Substitutions in a nanobody designed against a DUF427 domain protein

The target is a DUF427 domain-containing protein from Pseudomonadota.

Target sequence: MNQQSTRHSASDHPIVIHRHRARVTVRVGSQIVADTCKALTVHEATLPLALYIPREDVNMALLERSIHRTHCPYKGDAHYYSTFADGTWLDNVAWTYETPLPQVAQIKGHLSFYPDRIDEIIEEPFA

Starting nanobody, numbered sequentially along the chain: EVQLVESGGGVVQPGGSLRLSCAASGSIDSIIGMAWYRQAPGKQRELVALITSRGRIISADSVKGRFTISRVNAKDTVYLQMNSLRPEDTALYYCYMRIDSGYEARDYWGQGTLVTVSS

A model of the two together, with the target as the first chain:
């Protein structure tokens, strides 16, 4: 999911960002780690759709900063978070771009979660 | 190589107290969690208490209100204050740390320190 293969809305690697039209809740173990009505939908080239959640709607106290880093030539440098849930460590379950490249500046201050590394992402479409 | 060294185990009467300590040594990048586990004869190892790098504490229901996990400013040492000890607390207590090296996080275990609660 968090792969280094994109371009900045130009020519051959489109990135399209829009306001997600649903309430998004993220659960890890018995804890709600995020709950937002202000998520962003990021459509990036041929990659799976990613939801970016404003940091203020994430319970950051449940997340431990990883020293793992990756670089995307289209979005910038990514930082990662891990958590302890239900007796086990879950490594690098979320990522963020603290200084995203200008063409994707909208994702600054947002976290995105790997669906296959957490328990569930629940979406409730707006009425 | 990371090594964890526990101390503080011993024999104590019911109702007594002990303080376990554990220090990490070696090449340590980032400790994201510290914990104490215990294993009684014939039982599985169980989490007693865990403290994360952000200070979140998780304790087993059986020790809540009696045991307190803590760490010092150096962040390479973890303690377990055990009060109001009961015979069922008798076990080998293991120090545990999860250490992140950037490419992966790994579990590290101490050798264990024996706590015996008996009349």
């Amino acid at each position: 999911m968090n792969q280094q293969s994109t371009r900045h809305s130009a020519s051959d690697h489109p990135i399209v960002i829009h306001r997600h039209r649903a309430r998004v809740t993220v659960r890890v173990g018995s804890q709600i780690v995020a709950d937002t009505c202000k998520a962003l939908t990021v459509h990036e080239a041929t990659l799976p759709l990613a939801l970016y959640i404003p940091r203020e709607d994430v319970n950051m106290a449940l997340l431990e900063r990883s020293i793992h880093r990756t670089h995307c030539p289209y979005k910038g440098d990514a930082h990662y978070y891990s958590t302890f849930a239900d007796g086990t460590w879950l490594d690098n379950v979320a990522w963020t771009y603290e200084t995203p490249l200008p063409q994707v500046a909208q994702i600054k201050g947002h976290l995105s979660f790997y669906p296959d590394r957490i328990d569930e992402i629940i979406e409730e479409p707006f009425a | 190589e990371v090594q964890l060294v526990e101390s503080g185990g011993g024999v104590v009467q019911p109702g007594g107290s002990l303080r376990l300590s554990c220090a990490a040594s070696g090449s340590i990048d980032s400790i994201i969690g510290m914990a104490w586990y215990r294993q009684a004869p014939g039982k599985q190892r169980e989490l007693v208490a865990l403290i994360t790098s952000r200070g979140r504490i998780i304790s087993a229901d059986s020790v809540k209100g009696r045991f307190t996990i803590s760490r010092v400013n150096a962040k390479d040492t973890v303690y377990l204050q055990m009060n109001s000890l009961r015979p069922e607390d008798t076990a080998l207590y293991y120090c545990y740390m999860r250490i992140d090296s950037g490419y992966e996080a790994r579990d590290y275990w101490g050798q264990g320190t024996l706590v015996t609660v008996s009349s």

All structures and effects here are computational predictions, and none has been confirmed by experiment.

1. G33S+S53T is strongly disfavored by the calculation relative to the starting design, which remains the incumbent. In that design, G33 in CDR1 only grazes target W89, and S53 in CDR2 hydrogen-bonds to target E64. The mutant has no reliably placed complex. A new hydroxyl beside the tryptophan or a branched side chain beside the glutamate might fit poorly, but the two effects cannot be separated.

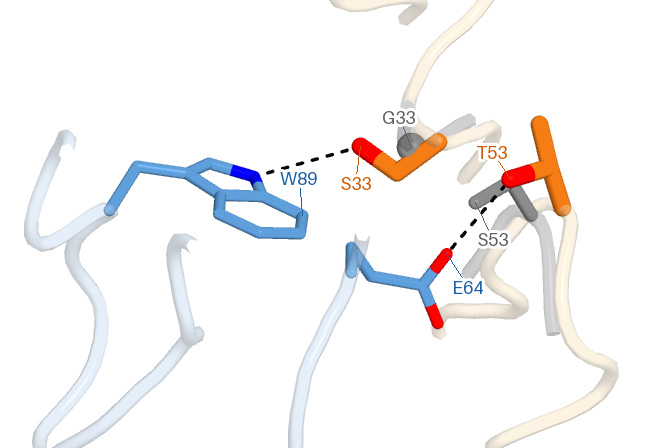
S53T and G33S near target E64 and W89, with old side chains in gray, new ones in orange and target residues in blue. Dashes in these pictures mark polar contacts in a single prediction; the text follows the consensus of the predictions, so the two can differ.

2. G102M improves predicted binding and becomes the incumbent. The CDR3 glycine offers only a backbone hydrogen bond to target H68. Methionine keeps that bond and also rests against target I67. The gain probably comes from covering this hydrophobic loop residue with a flexible, nonpolar side chain.

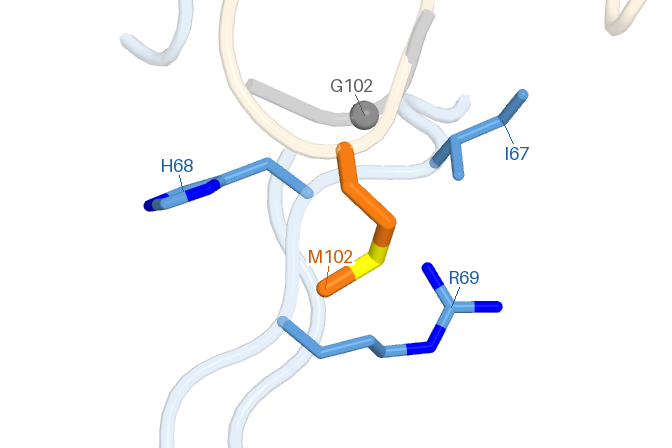
G102M with target I67, H68 and R69.

3. T52E is predicted to be highly deleterious and is discarded. T52 in CDR2 lies against target E64 and hydrogen-bonds to it, whereas the mutant yields no dependable binding mode. A likely reason is that glutamate replaces a compact hydrogen-bond donor with a longer side chain that repels the target's carboxylate.

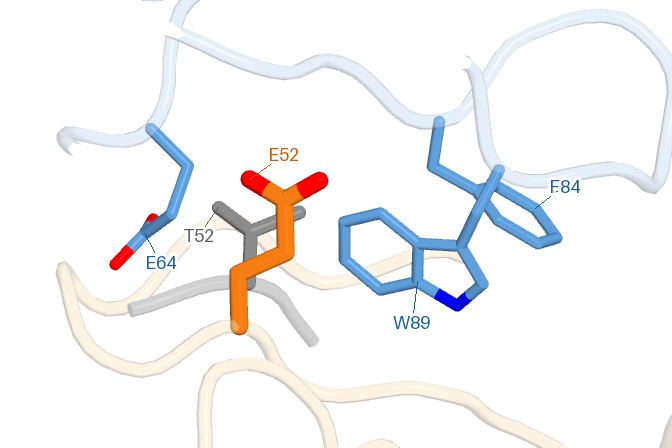
T52E with target E64, F84 and W89.

4. I32R+S53R is favored by the calculation, and both substitutions carry forward. I32 in CDR1 contacts only target W89. R32 retains that contact, reaches target E64, packs against and hydrogen-bonds to target S82, and forms a salt bridge with target D91. At position 53, hydrogen bonds to target E64 give way to one with the backbone of target R65. Elsewhere, binder T52 gains contact with target W89, binder R54 is no longer close to the like-charged target R55, and binder D100 loses its bond to target S66. Arginine plausibly suits an aromatic ring flanked by acids, although this mutant alone cannot apportion the credit.

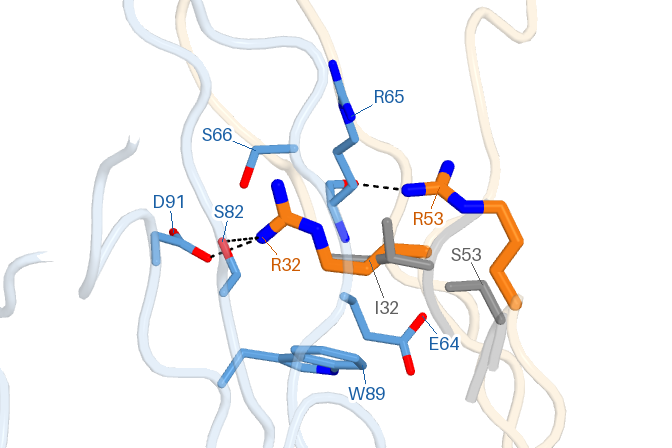
I32R and S53R with target E64, R65, S66, S82, W89 and D91.

5. With D29L+R56W, predicted binding is greatly reduced, and the incumbent stands. Position 29 in CDR1 merely brushes target I67 with either side chain. R56 in CDR2 lies on target L62 and hydrogen-bonds to the backbone of target F84, while W56 touches target Q31, L62 and F84 without that bond. Binder R53 gains a salt bridge and a backbone bond to target E64, but binder S30 and D100 lose their packing and hydrogen bond, respectively, with target I67, and binder R32 stops packing against target S82. The added hydrophobic surface apparently fails to repay these losses.

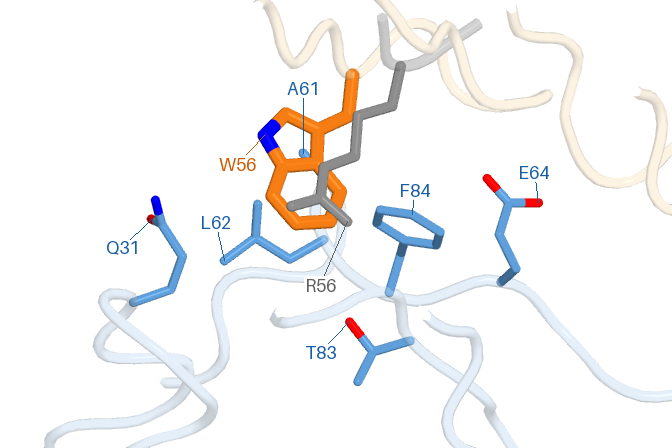
R56W with target Q31, A61, L62, E64, T83 and F84.

6. The calculation strongly disfavors R54G+R98K+D100I, so it is dropped. In the incumbent, R54 in CDR2 bonds to target E64 and the backbone of target L63. In CDR3, R98 lies on target W89 and pairs with target D91, while D100 touches target I67 and bonds to its backbone. No trustworthy complex emerges for the mutant. Glycine removes a side chain, lysine keeps the charge without the flat guanidinium group, and isoleucine has no polar side chain, so any of them could contribute.

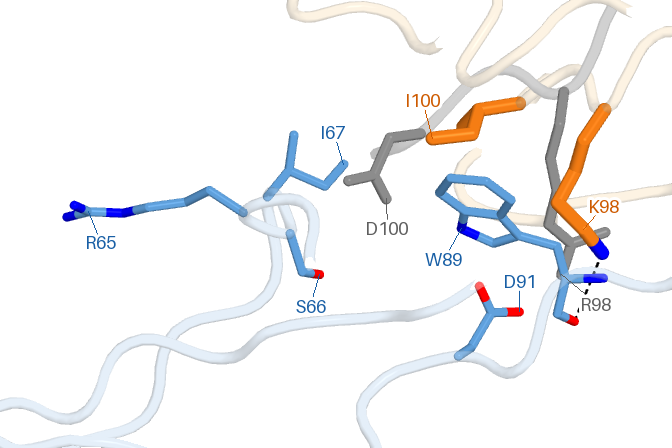
R98K and D100I with target R65, S66, I67, W89 and D91.

7. R32N+R56A sharply reduces predicted binding and is not kept. The mutant cannot be placed on the target with confidence. Asparagine cannot reproduce the salt bridge from binder R32 to target D91, and alanine cannot make the side-chain bond from binder R56 to the backbone of target F84. Losing the reach and charge of either arginine could explain the result.

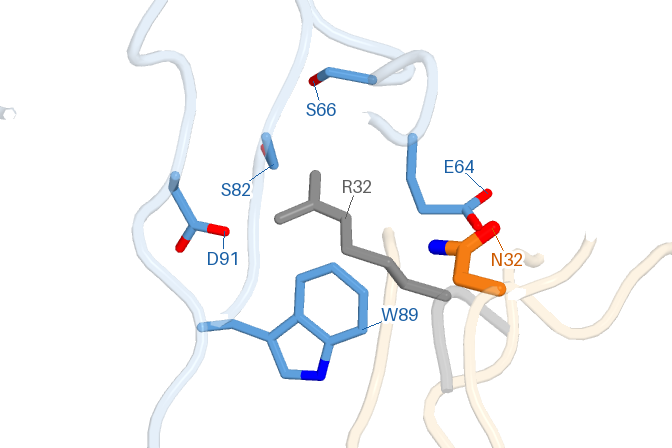
R32N with target E64, S66, S82, W89 and D91.

8. R98Y is predicted to be severely deleterious, leaving the incumbent in place. This substitution alone makes the binding mode uncertain. Tyrosine could in principle lie against target W89 as arginine does, but it cannot form the salt bridge with target D91. The position appears to need arginine's charge, its shape or both.

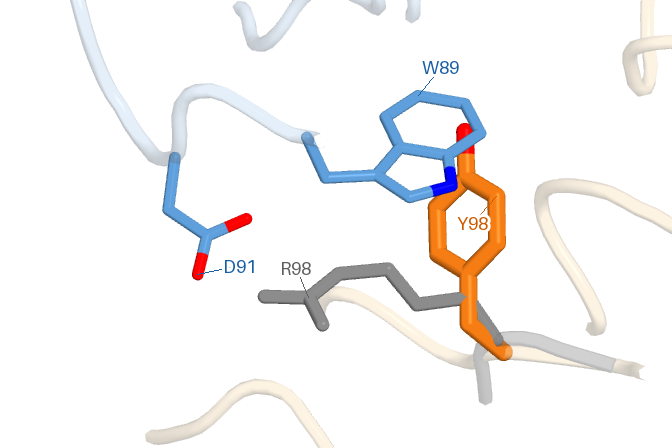
R98Y laid onto the earlier design's pose, with target W89 and D91.

9. G33A+L50M+Y96L is disfavored by the calculation and is set aside. A33 now packs against target W89, and M50 in CDR2 adds that tryptophan to leucine's contact with target F84. In CDR3, however, Y96 both touches and hydrogen-bonds to target W89, whereas L96 makes no persistent contact. Binder R32 also loses packing with target S82, and binder D100 its bond to the target I67 backbone. Removing the tyrosine is a plausible cause, though it is not tested alone.

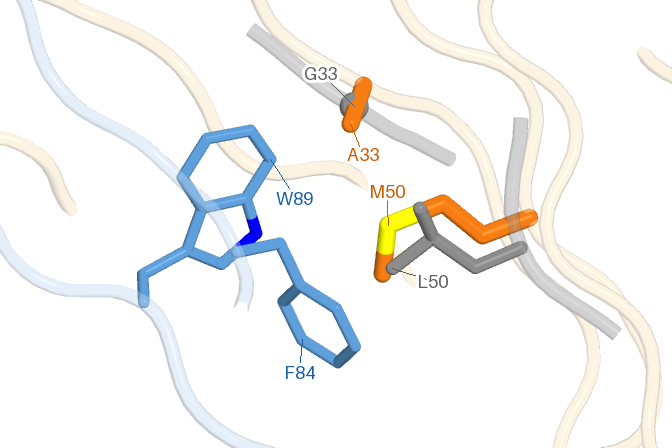
L50M and G33A with target F84 and W89.

10. Predicted binding falls steeply with L50F, and the incumbent keeps its leucine. Phenylalanine touches both target F84 and W89, where leucine touches only F84. In exchange, binder framework residue L47 loses target F84, and binder T52 loses target W89. The rigid ring seems to displace its neighbors, a reminder that one residue can gain contacts at the expense of the whole interface.

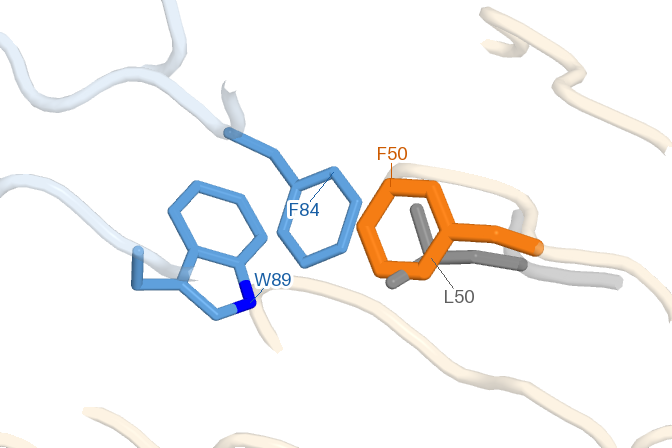
L50F with target F84 and W89.

11. R54S+Y96I+D100G is heavily disfavored by the calculation and goes no further. Its position on the target is unresolved. The substitutions shorten the side chain that lies against target E64, remove the hydroxyl that bonds to target W89, and delete the side chain beside target I67. Weakening these separate sites together may leave too little to orient the nanobody.

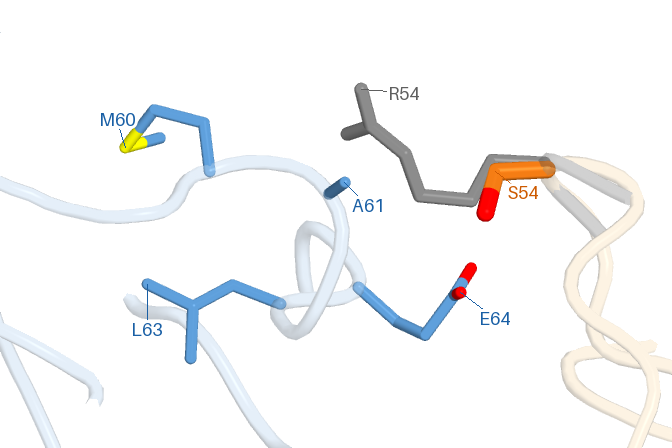
R54S laid onto the earlier design's pose, with target M60, A61, L63 and E64.

12. R53L is predicted to be essentially neutral, so the incumbent retains R53. The hydrogen bond to the backbone of target R65 disappears, and leucine only skims target E64. That bond therefore seems dispensable, which suggests that I32R supplies most of the benefit in mutant 4.

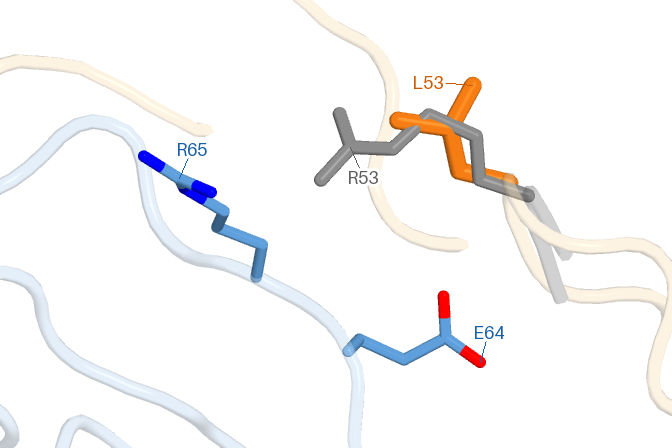
R53L with target E64 and R65.

13. For R32G+R54N, predicted binding is much reduced, and the pair is rejected. G32 gives up arginine's contacts with target S82, W89 and D91 and scarcely reaches target E64. N54 keeps a bond to the backbone of target L63 but loses E64. Binder T52 also detaches from target E64 and W89. A new contact from binder L50 to target W89 and a backbone bond from binder R53 to target E64 do not compensate. Removing R32 may loosen the neighboring CDR2 contacts, though neither substitution is isolated.

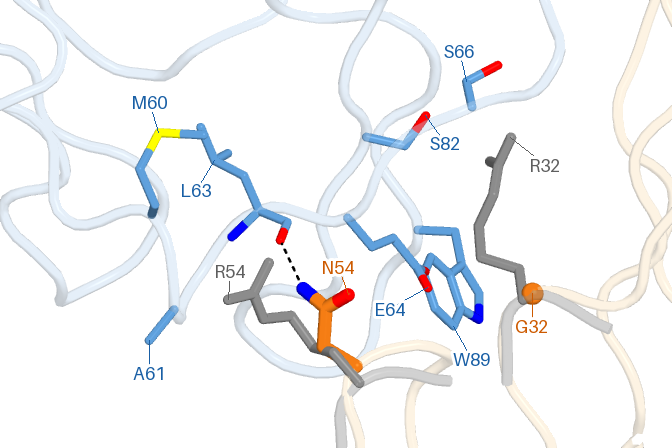
R54N and R32G with target M60, A61, L63, E64, S66, S82 and W89.

14. R54Q+R56Q is predicted to be deleterious, and the incumbent is unchanged. Q54 preserves the contacts with target E64 and shifts its other hydrogen bond from the backbone of target L63 to that of M60. Q56 loses the bond to target F84 and only lightly touches target A61 and L62, while binder T52 loses target W89. The larger loss of contact is at position 56, making it the likelier cause.

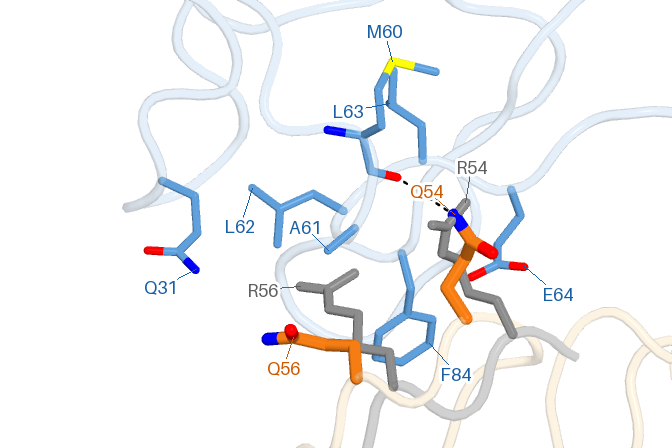
R54Q and R56Q with target Q31, M60, A61, L62, L63, E64 and F84.

15. The calculation favors S30A+G33A+R54N, which becomes the incumbent. A30 in CDR1 has less contact with target I67 than serine does, while A33 sets its methyl group against target W89. N54 preserves arginine's contacts with target L63 and E64, and adds hydrogen bonds to E64 and the backbone of target A61. Binder R32 stops packing against target S82, and binder T52 against target W89. A compact amide appears to suit this stretch, but G33A and R54N each occur in a disfavored mutant too, so the credit belongs to the combination.

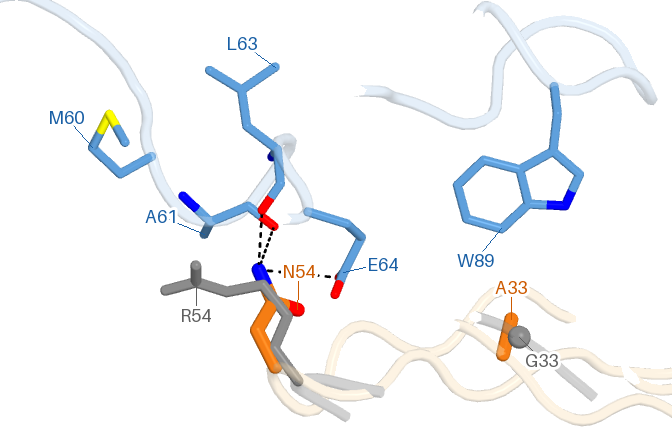
R54N and G33A with target M60, A61, L63, E64 and W89.

The best design overall carries S30A+I32R+G33A+S53R+R54N+G102M. Its interface is modelled with confidence, and its predicted binding is greatly improved over the start.

Final nanobody: EVQLVESGGGVVQPGGSLRLSCAASGSIDAIRAMAWYRQAPGKQRELVALITRNGRIISADSVKGRFTISRVNAKDTVYLQMNSLRPEDTALYYCYMRIDSMYEARDYWGQGTLVTVSS

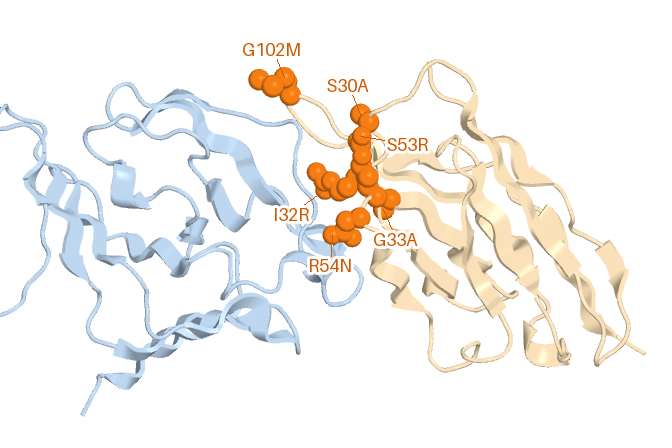
The final complex, with the target in pale blue, the binder in pale orange and the side chains that differ from the start as orange spheres.

The predictions favor a binder that surrounds target W89 and answers the neighboring acids. Binder R32 and R98 combine packing on the tryptophan with salt bridges to target D91, Y96 hydrogen-bonds to the ring, and A33 adds a small nonpolar contact. Target E64 suits compact polar partners, T52 and N54, with N54 also bonding to the nearby backbone. Target F84 takes aliphatic packing from binder L47, L50 and I58, and a backbone bond from R56. Along target I67 and H68, binder D100 and M102 pair hydrogen bonds with packing. Binder position 53 accepts arginine or leucine about equally.

The clearest changes to avoid, each strongly disfavored alone, are glutamate at binder position 52, phenylalanine at 50 and tyrosine at 98. Replacing binder R32, R56, Y96 or D100 is also disfavored in every mutant tried, although that evidence comes only from combined substitutions.